Mutations in an antibody Fv directed at a CENP-V/GFA domain-containing protein

The target is a CENP-V/GFA domain-containing protein from Dikarya: MPNYEGKCVCGNLRYTVSLSTLDQARTSLCHCHSCRRVFGTNFGLTTKVPIDGFEYSHGKPKLFKQGNGVTREFCDTCGVFICEYGEQAADKFRYIMWGTFDEPEKFPAKGEFFCKYRTGWMPEVPGLFQKNEIKE

The starting Fv, numbered sequentially along each chain, is: VH: EVQLVESGGGLVQPGGSLRLSCAASGFTFKRATMNWVRQAPGKGLEWVGQILRKRNDYTTHYAESVKGRFTISRDDSKNSLYLQMNSLKTEDTAVYYCARGLGIGDVMSYWGQGTTVTVSS VL: DIVMTQTPLSLSVTPGQPASISCKSSQSLEIFKWDYGLNWVLQKPGQSPQRLIYEVSYRVSGVPDRFSGSGSGTDFTLKISRVEAEDVGVYYCMQSLSGPTFGQGTKLEIK

All structures and binding outcomes described here are computed, and none has been measured.

The first variant is light F32->V + light Y58->D. Light F32 rests against target V70, E84, Y85, G86 and Y95, and light Y58 against target R26 and F129. The variant scores far below the starting design. No reliable complex emerges, so the loss of aromatic surface is only a plausible cause.

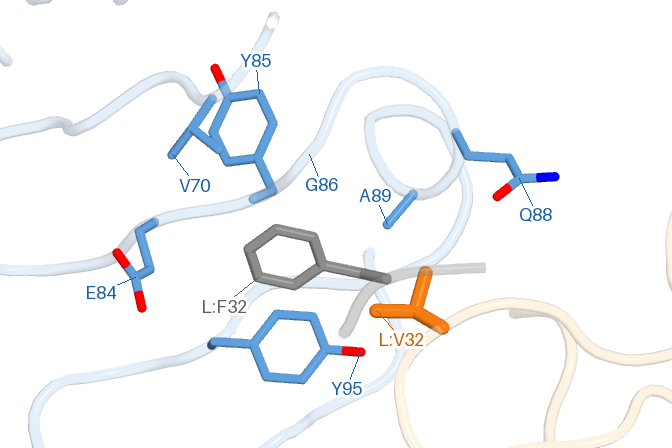
Light F32->V near target V70, Y85 and Y95, with the old side chain gray, the new one orange and target residues blue. In every panel, a dashed line is a polar contact in that particular model; some don't hold up in repeat predictions, and the text doesn't count them.

Light D35->E + light Y58->E changes the same tyrosine and an aspartate that forms a salt bridge with target K48 and a hydrogen bond with target Y95. The pair is predicted to impair binding. Light E35 keeps the salt bridge but loses the hydrogen bond, while light E58 pairs with target R26 and leaves F129. The added charge pair apparently does not repay these losses.

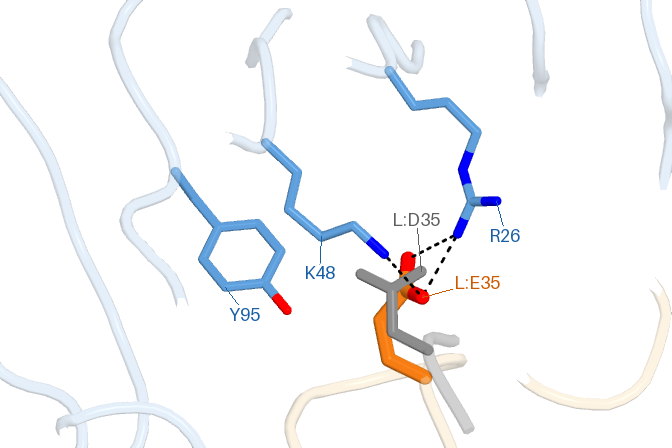
Light D35->E with target R26, K48 and Y95.

In heavy R53->T + light W34->E, the original arginine pairs with target D52 and the tryptophan covers target S28, C30 and F113. The predicted effect is negative. Heavy T53 only grazes D52, and light E34 meets target F114 instead. Either the lost salt bridge or the lost ring could be responsible.

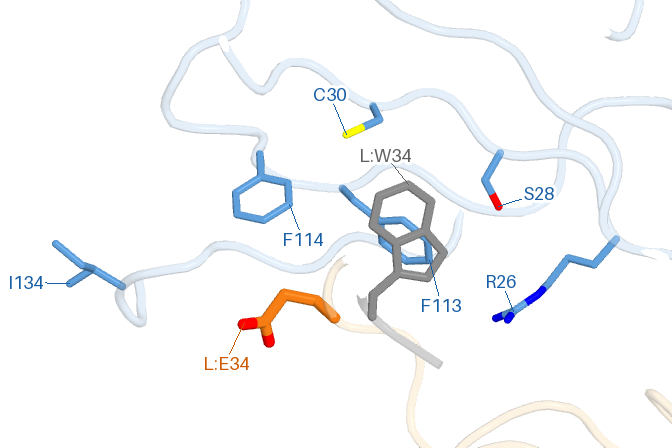
Light W34->E with target S28, C30, F113 and F114.

Light I31->Y + light W34->F alters that tryptophan together with an isoleucine lying against target A89 and F93. This is expected to reduce affinity greatly. The complex cannot be placed with confidence; tyrosine may crowd its site, or phenylalanine may underfill the tryptophan's.

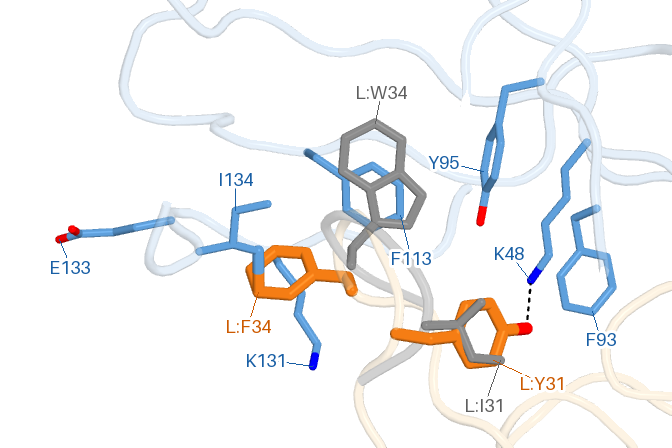
Light I31->Y + light W34->F near target F93, Y95 and F113.

Heavy N56->H + light W34->E changes the tryptophan alongside an asparagine in marginal contact with target D52. It scores below the starting design. Heavy H56 finds no stable partner, and light E34 touches target F114 and I134. Since both variants with this glutamate lose ground, the tryptophan's packing probably matters.

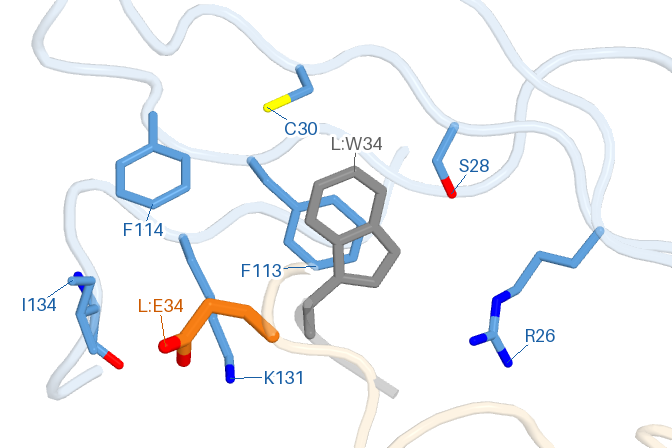
Light W34->E with target C30, F113, F114 and I134.

Heavy R53->N + heavy L102->W replaces the arginine paired with target D52 and a leucine with no lasting target contact. The variant is predicted to improve binding and becomes the current lead. Heavy W102 lies against target S20 and Q24, heavy N53 and N56 hydrogen-bond to D52, and heavy T28 reaches target M1. The large ring plausibly fills unused space while D52 keeps polar partners, although the two contributions cannot be separated.

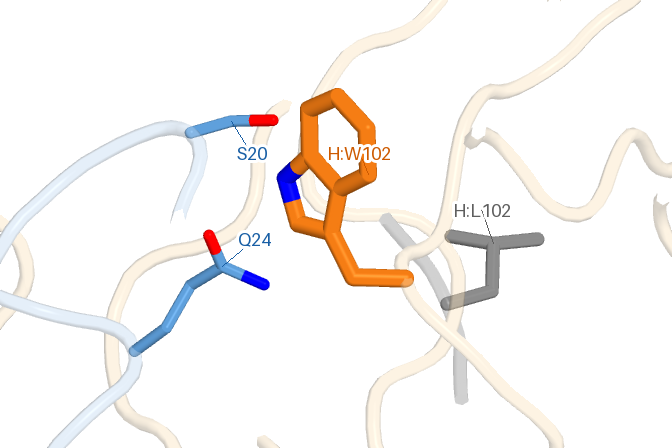
Heavy L102->W with target S20 and Q24, the old binder superimposed on the new pose.

Light I31->L + light D35->Q follows. In the current lead, the isoleucine contacts target A89 and F93, and the aspartate pairs with target R26 and K48 and hydrogen-bonds to Y95. The predicted effect is strongly negative. No dependable binding geometry results. Removing a negative charge beside two basic residues is a likely cause, though leucine's different branching may contribute.

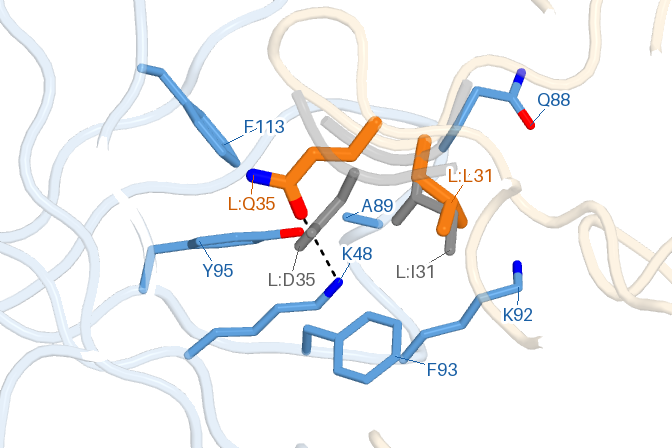
Light I31->L + light D35->Q near target K48, A89, F93 and Y95.

Heavy D106->N + light F32->W changes an aspartate that skims target Q24 and F93, and the phenylalanine seated among target V70, Y85 and Y95. The variant scores below the current lead. Heavy N106 stays marginal and light W32 keeps the same partners. Light I31 gains target K92, but light Y36, E55 and S57 lose their interactions with target I134, R26 and F129, respectively. The larger ring may displace the neighboring loops.

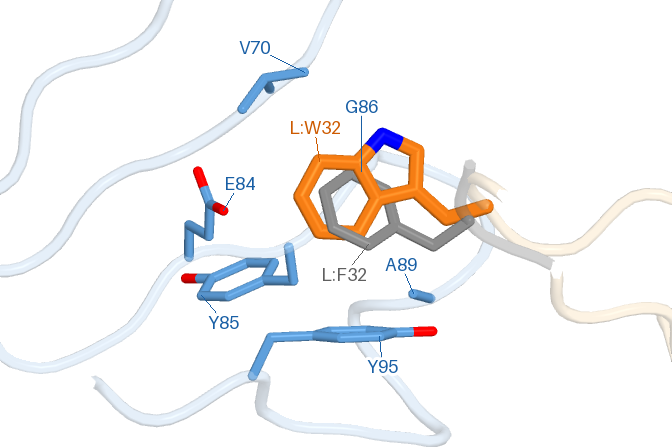
Light F32->W with target V70, E84, Y85 and Y95.

In heavy N56->R + light Y58->N, the original asparagine hydrogen-bonds to target D52, while the tyrosine bonds to target R26 and also touches K110 and F129. These mutations are expected to enhance affinity, and both are carried forward. Heavy R56 forms a salt bridge with D52 and bonds to the backbone of target D91. Light N58 retains the bond to R26, although light E55 loses its salt bridge there. A positive charge probably suits this acidic patch, and the tyrosine ring appears dispensable.

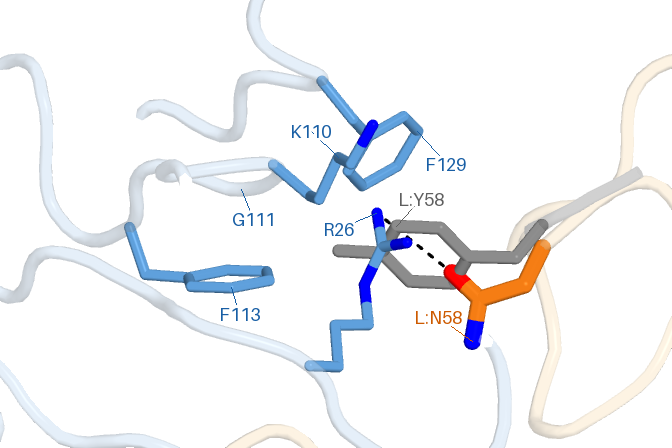
Light Y58->N with target R26, K110 and F129.

Heavy R56->S + heavy W102->L + light L97->Y alters that new arginine, the tryptophan against target S20 and Q24, and a leucine that touches target Q88 and bonds through its backbone to target K92. It is predicted to impair binding. Heavy S56 has no steady partner and heavy L102 makes only glancing contacts. New hydrogen bonds from light Y97 to Q88 and from light Y54 to the backbone of target D23 seem insufficient to offset the heavy-chain losses.

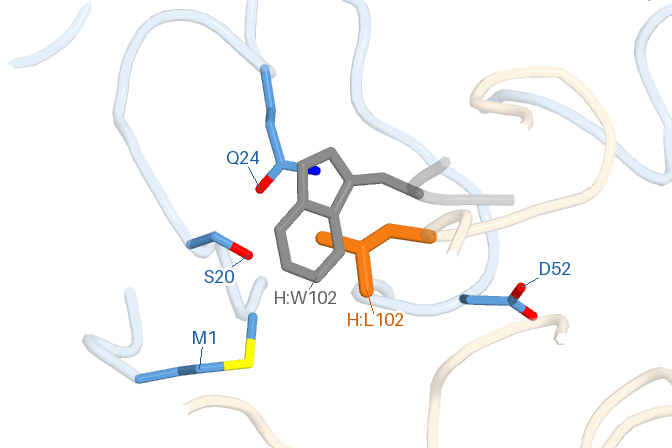
Heavy W102->L with target M1, S20, Q24 and D52.

Light D35->E + light S57->G + light L97->K changes the aspartate held by target K48 and Y95, a serine against target F129, and the leucine beside target Q88. It scores far below the current lead. Light E35 again keeps the salt bridge without the Y95 hydrogen bond, light G57 leaves F129, and light K97 retains only the backbone bond to target K92. Several losses probably add up, and heavy-chain contacts also rearrange.

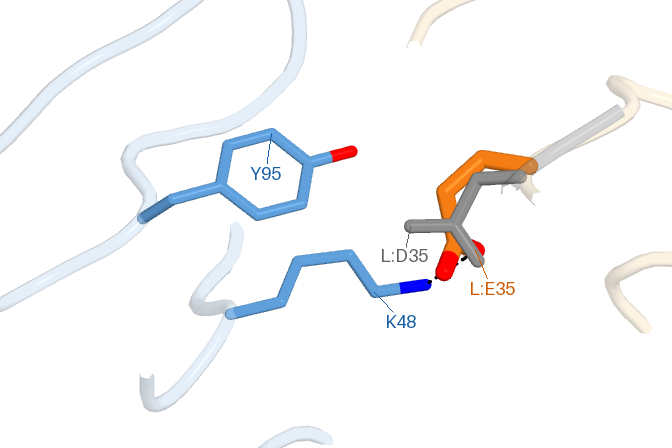
Light D35->E with target K48 and Y95.

In heavy R31->I + heavy L52->R + heavy I104->S, the original arginine contacts target M1 and the S18 backbone, the leucine has no stable partner, and the isoleucine lies against target D91 and K92. The predicted effect is positive, making this the current lead. Heavy R52 forms salt bridges with target D52 and D91, heavy S104 hydrogen-bonds to D91, and heavy I31 rests against D52. Heavy T33 and N53 gain bonds to D52, while heavy R56 gives up both acidic partners and sits near the like-charged target R94. The reorganized polar network around the aspartates plausibly outweighs that repulsion.

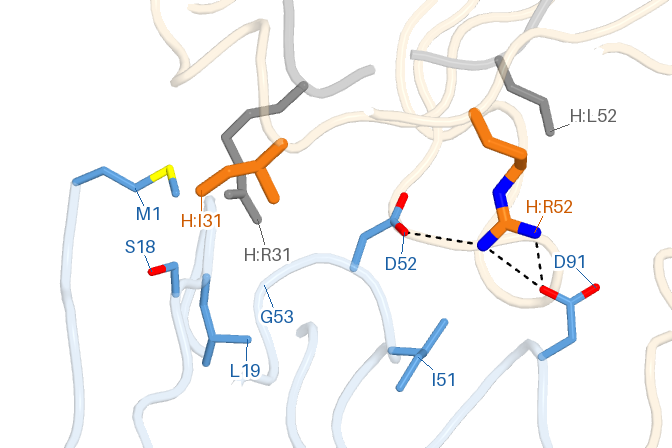
Heavy R31->I + heavy L52->R with target M1, S18, D52 and D91.

Light D35->Y + light N58->F replaces the partner of target K48 and Y95 and the asparagine bonded to target R26. It is expected to reduce affinity sharply. Light Y35 touches all three and hydrogen-bonds to target S28, light F58 contacts target R26 and F129, and light E55 pairs with R26 again. These gains apparently cannot replace the polar bonds of the two original residues.

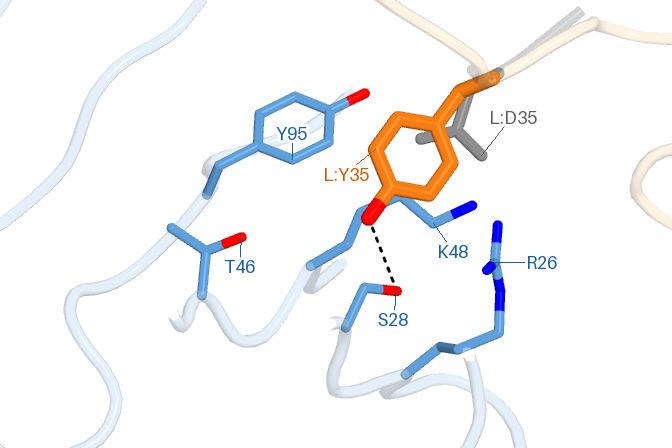
Light D35->Y with target R26, S28, K48 and Y95.

Heavy R55->Y + light D35->W changes the same aspartate and an arginine lying against target E55. The result falls far below the current lead. Heavy Y55 scarcely reaches that glutamate, and light W35 contacts target K48 and Y95 without polar bonds. Light W34 trades target S28 for F114 and light Y36 loses target I134, suggesting that bulk disturbs the loop in addition to removing its charge pair.

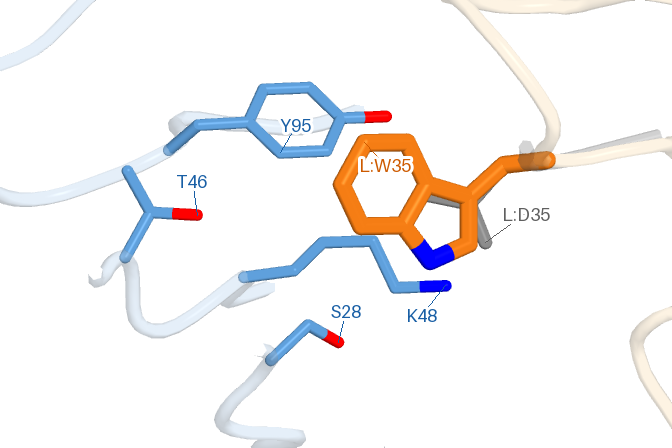
Light D35->W with target S28, T46, K48 and Y95.

Light S96->E + light L97->D changes a serine that grazes target K92 and the leucine that contacts target Q88 and K92. The pair is predicted to impair binding. Light E96 remains peripheral, while light D97 gains a salt bridge with K92 but loses the Q88 contact and the backbone bond. Heavy W102 also loses target S18 and S20. The new charge pair may be worth less than the fit it replaces.

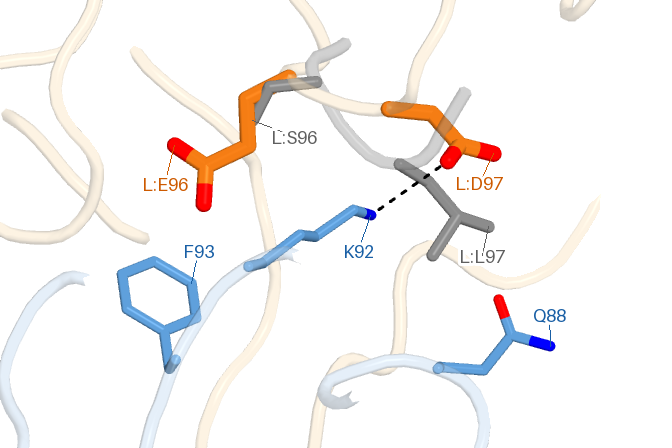
Light S96->E + light L97->D with target Q88, K92 and F93.

The best design carries heavy R31->I + L52->R + R53->N + N56->R + L102->W + I104->S and light Y58->N. It scores far above the starting design, and its interface is predicted with confidence.

Its sequence is: VH: EVQLVESGGGLVQPGGSLRLSCAASGFTFKIATMNWVRQAPGKGLEWVGQIRNKRRDYTTHYAESVKGRFTISRDDSKNSLYLQMNSLKTEDTAVYYCARGWGSGDVMSYWGQGTTVTVSS VL: DIVMTQTPLSLSVTPGQPASISCKSSQSLEIFKWDYGLNWVLQKPGQSPQRLIYEVSNRVSGVPDRFSGSGSGTDFTLKISRVEAEDVGVYYCMQSLSGPTFGQGTKLEIK

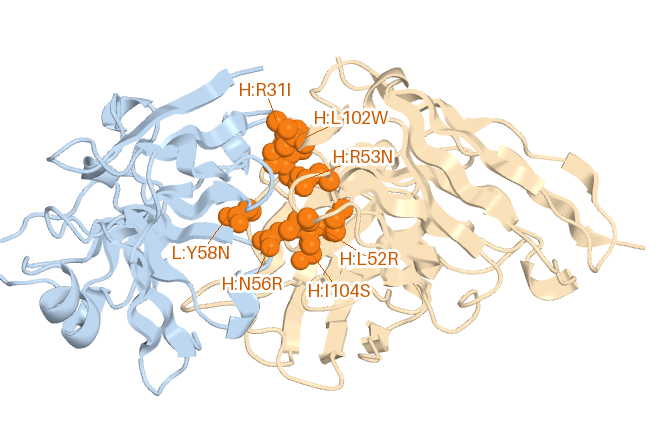
The final complex, with the target pale blue, the binder pale orange and side chains that differ from the start as orange spheres.

The predictions favor preserving the first light-chain loop. Light D35 has the charge and length to engage both target K48 and Y95, and every variant with glutamate, glutamine or an aromatic residue there scores lower. Light I31, F32 and W34 supply nonpolar packing, and even variants with similar replacements fall behind. Light L97 is likewise best retained, whereas light position 58 accepts a small, neutral hydrogen-bonding partner for target R26.

On the heavy chain, the predictions favor a large aromatic at position 102, against target S20 and Q24, and basic or hydrogen-bonding side chains around target D52 and D91, as heavy R52, N53 and S104 provide. They disfavor trading established packing for acidic side chains, or adding bulk at light positions 31, 32 and 35. Because every variant combines mutations, these preferences for individual positions remain inferences.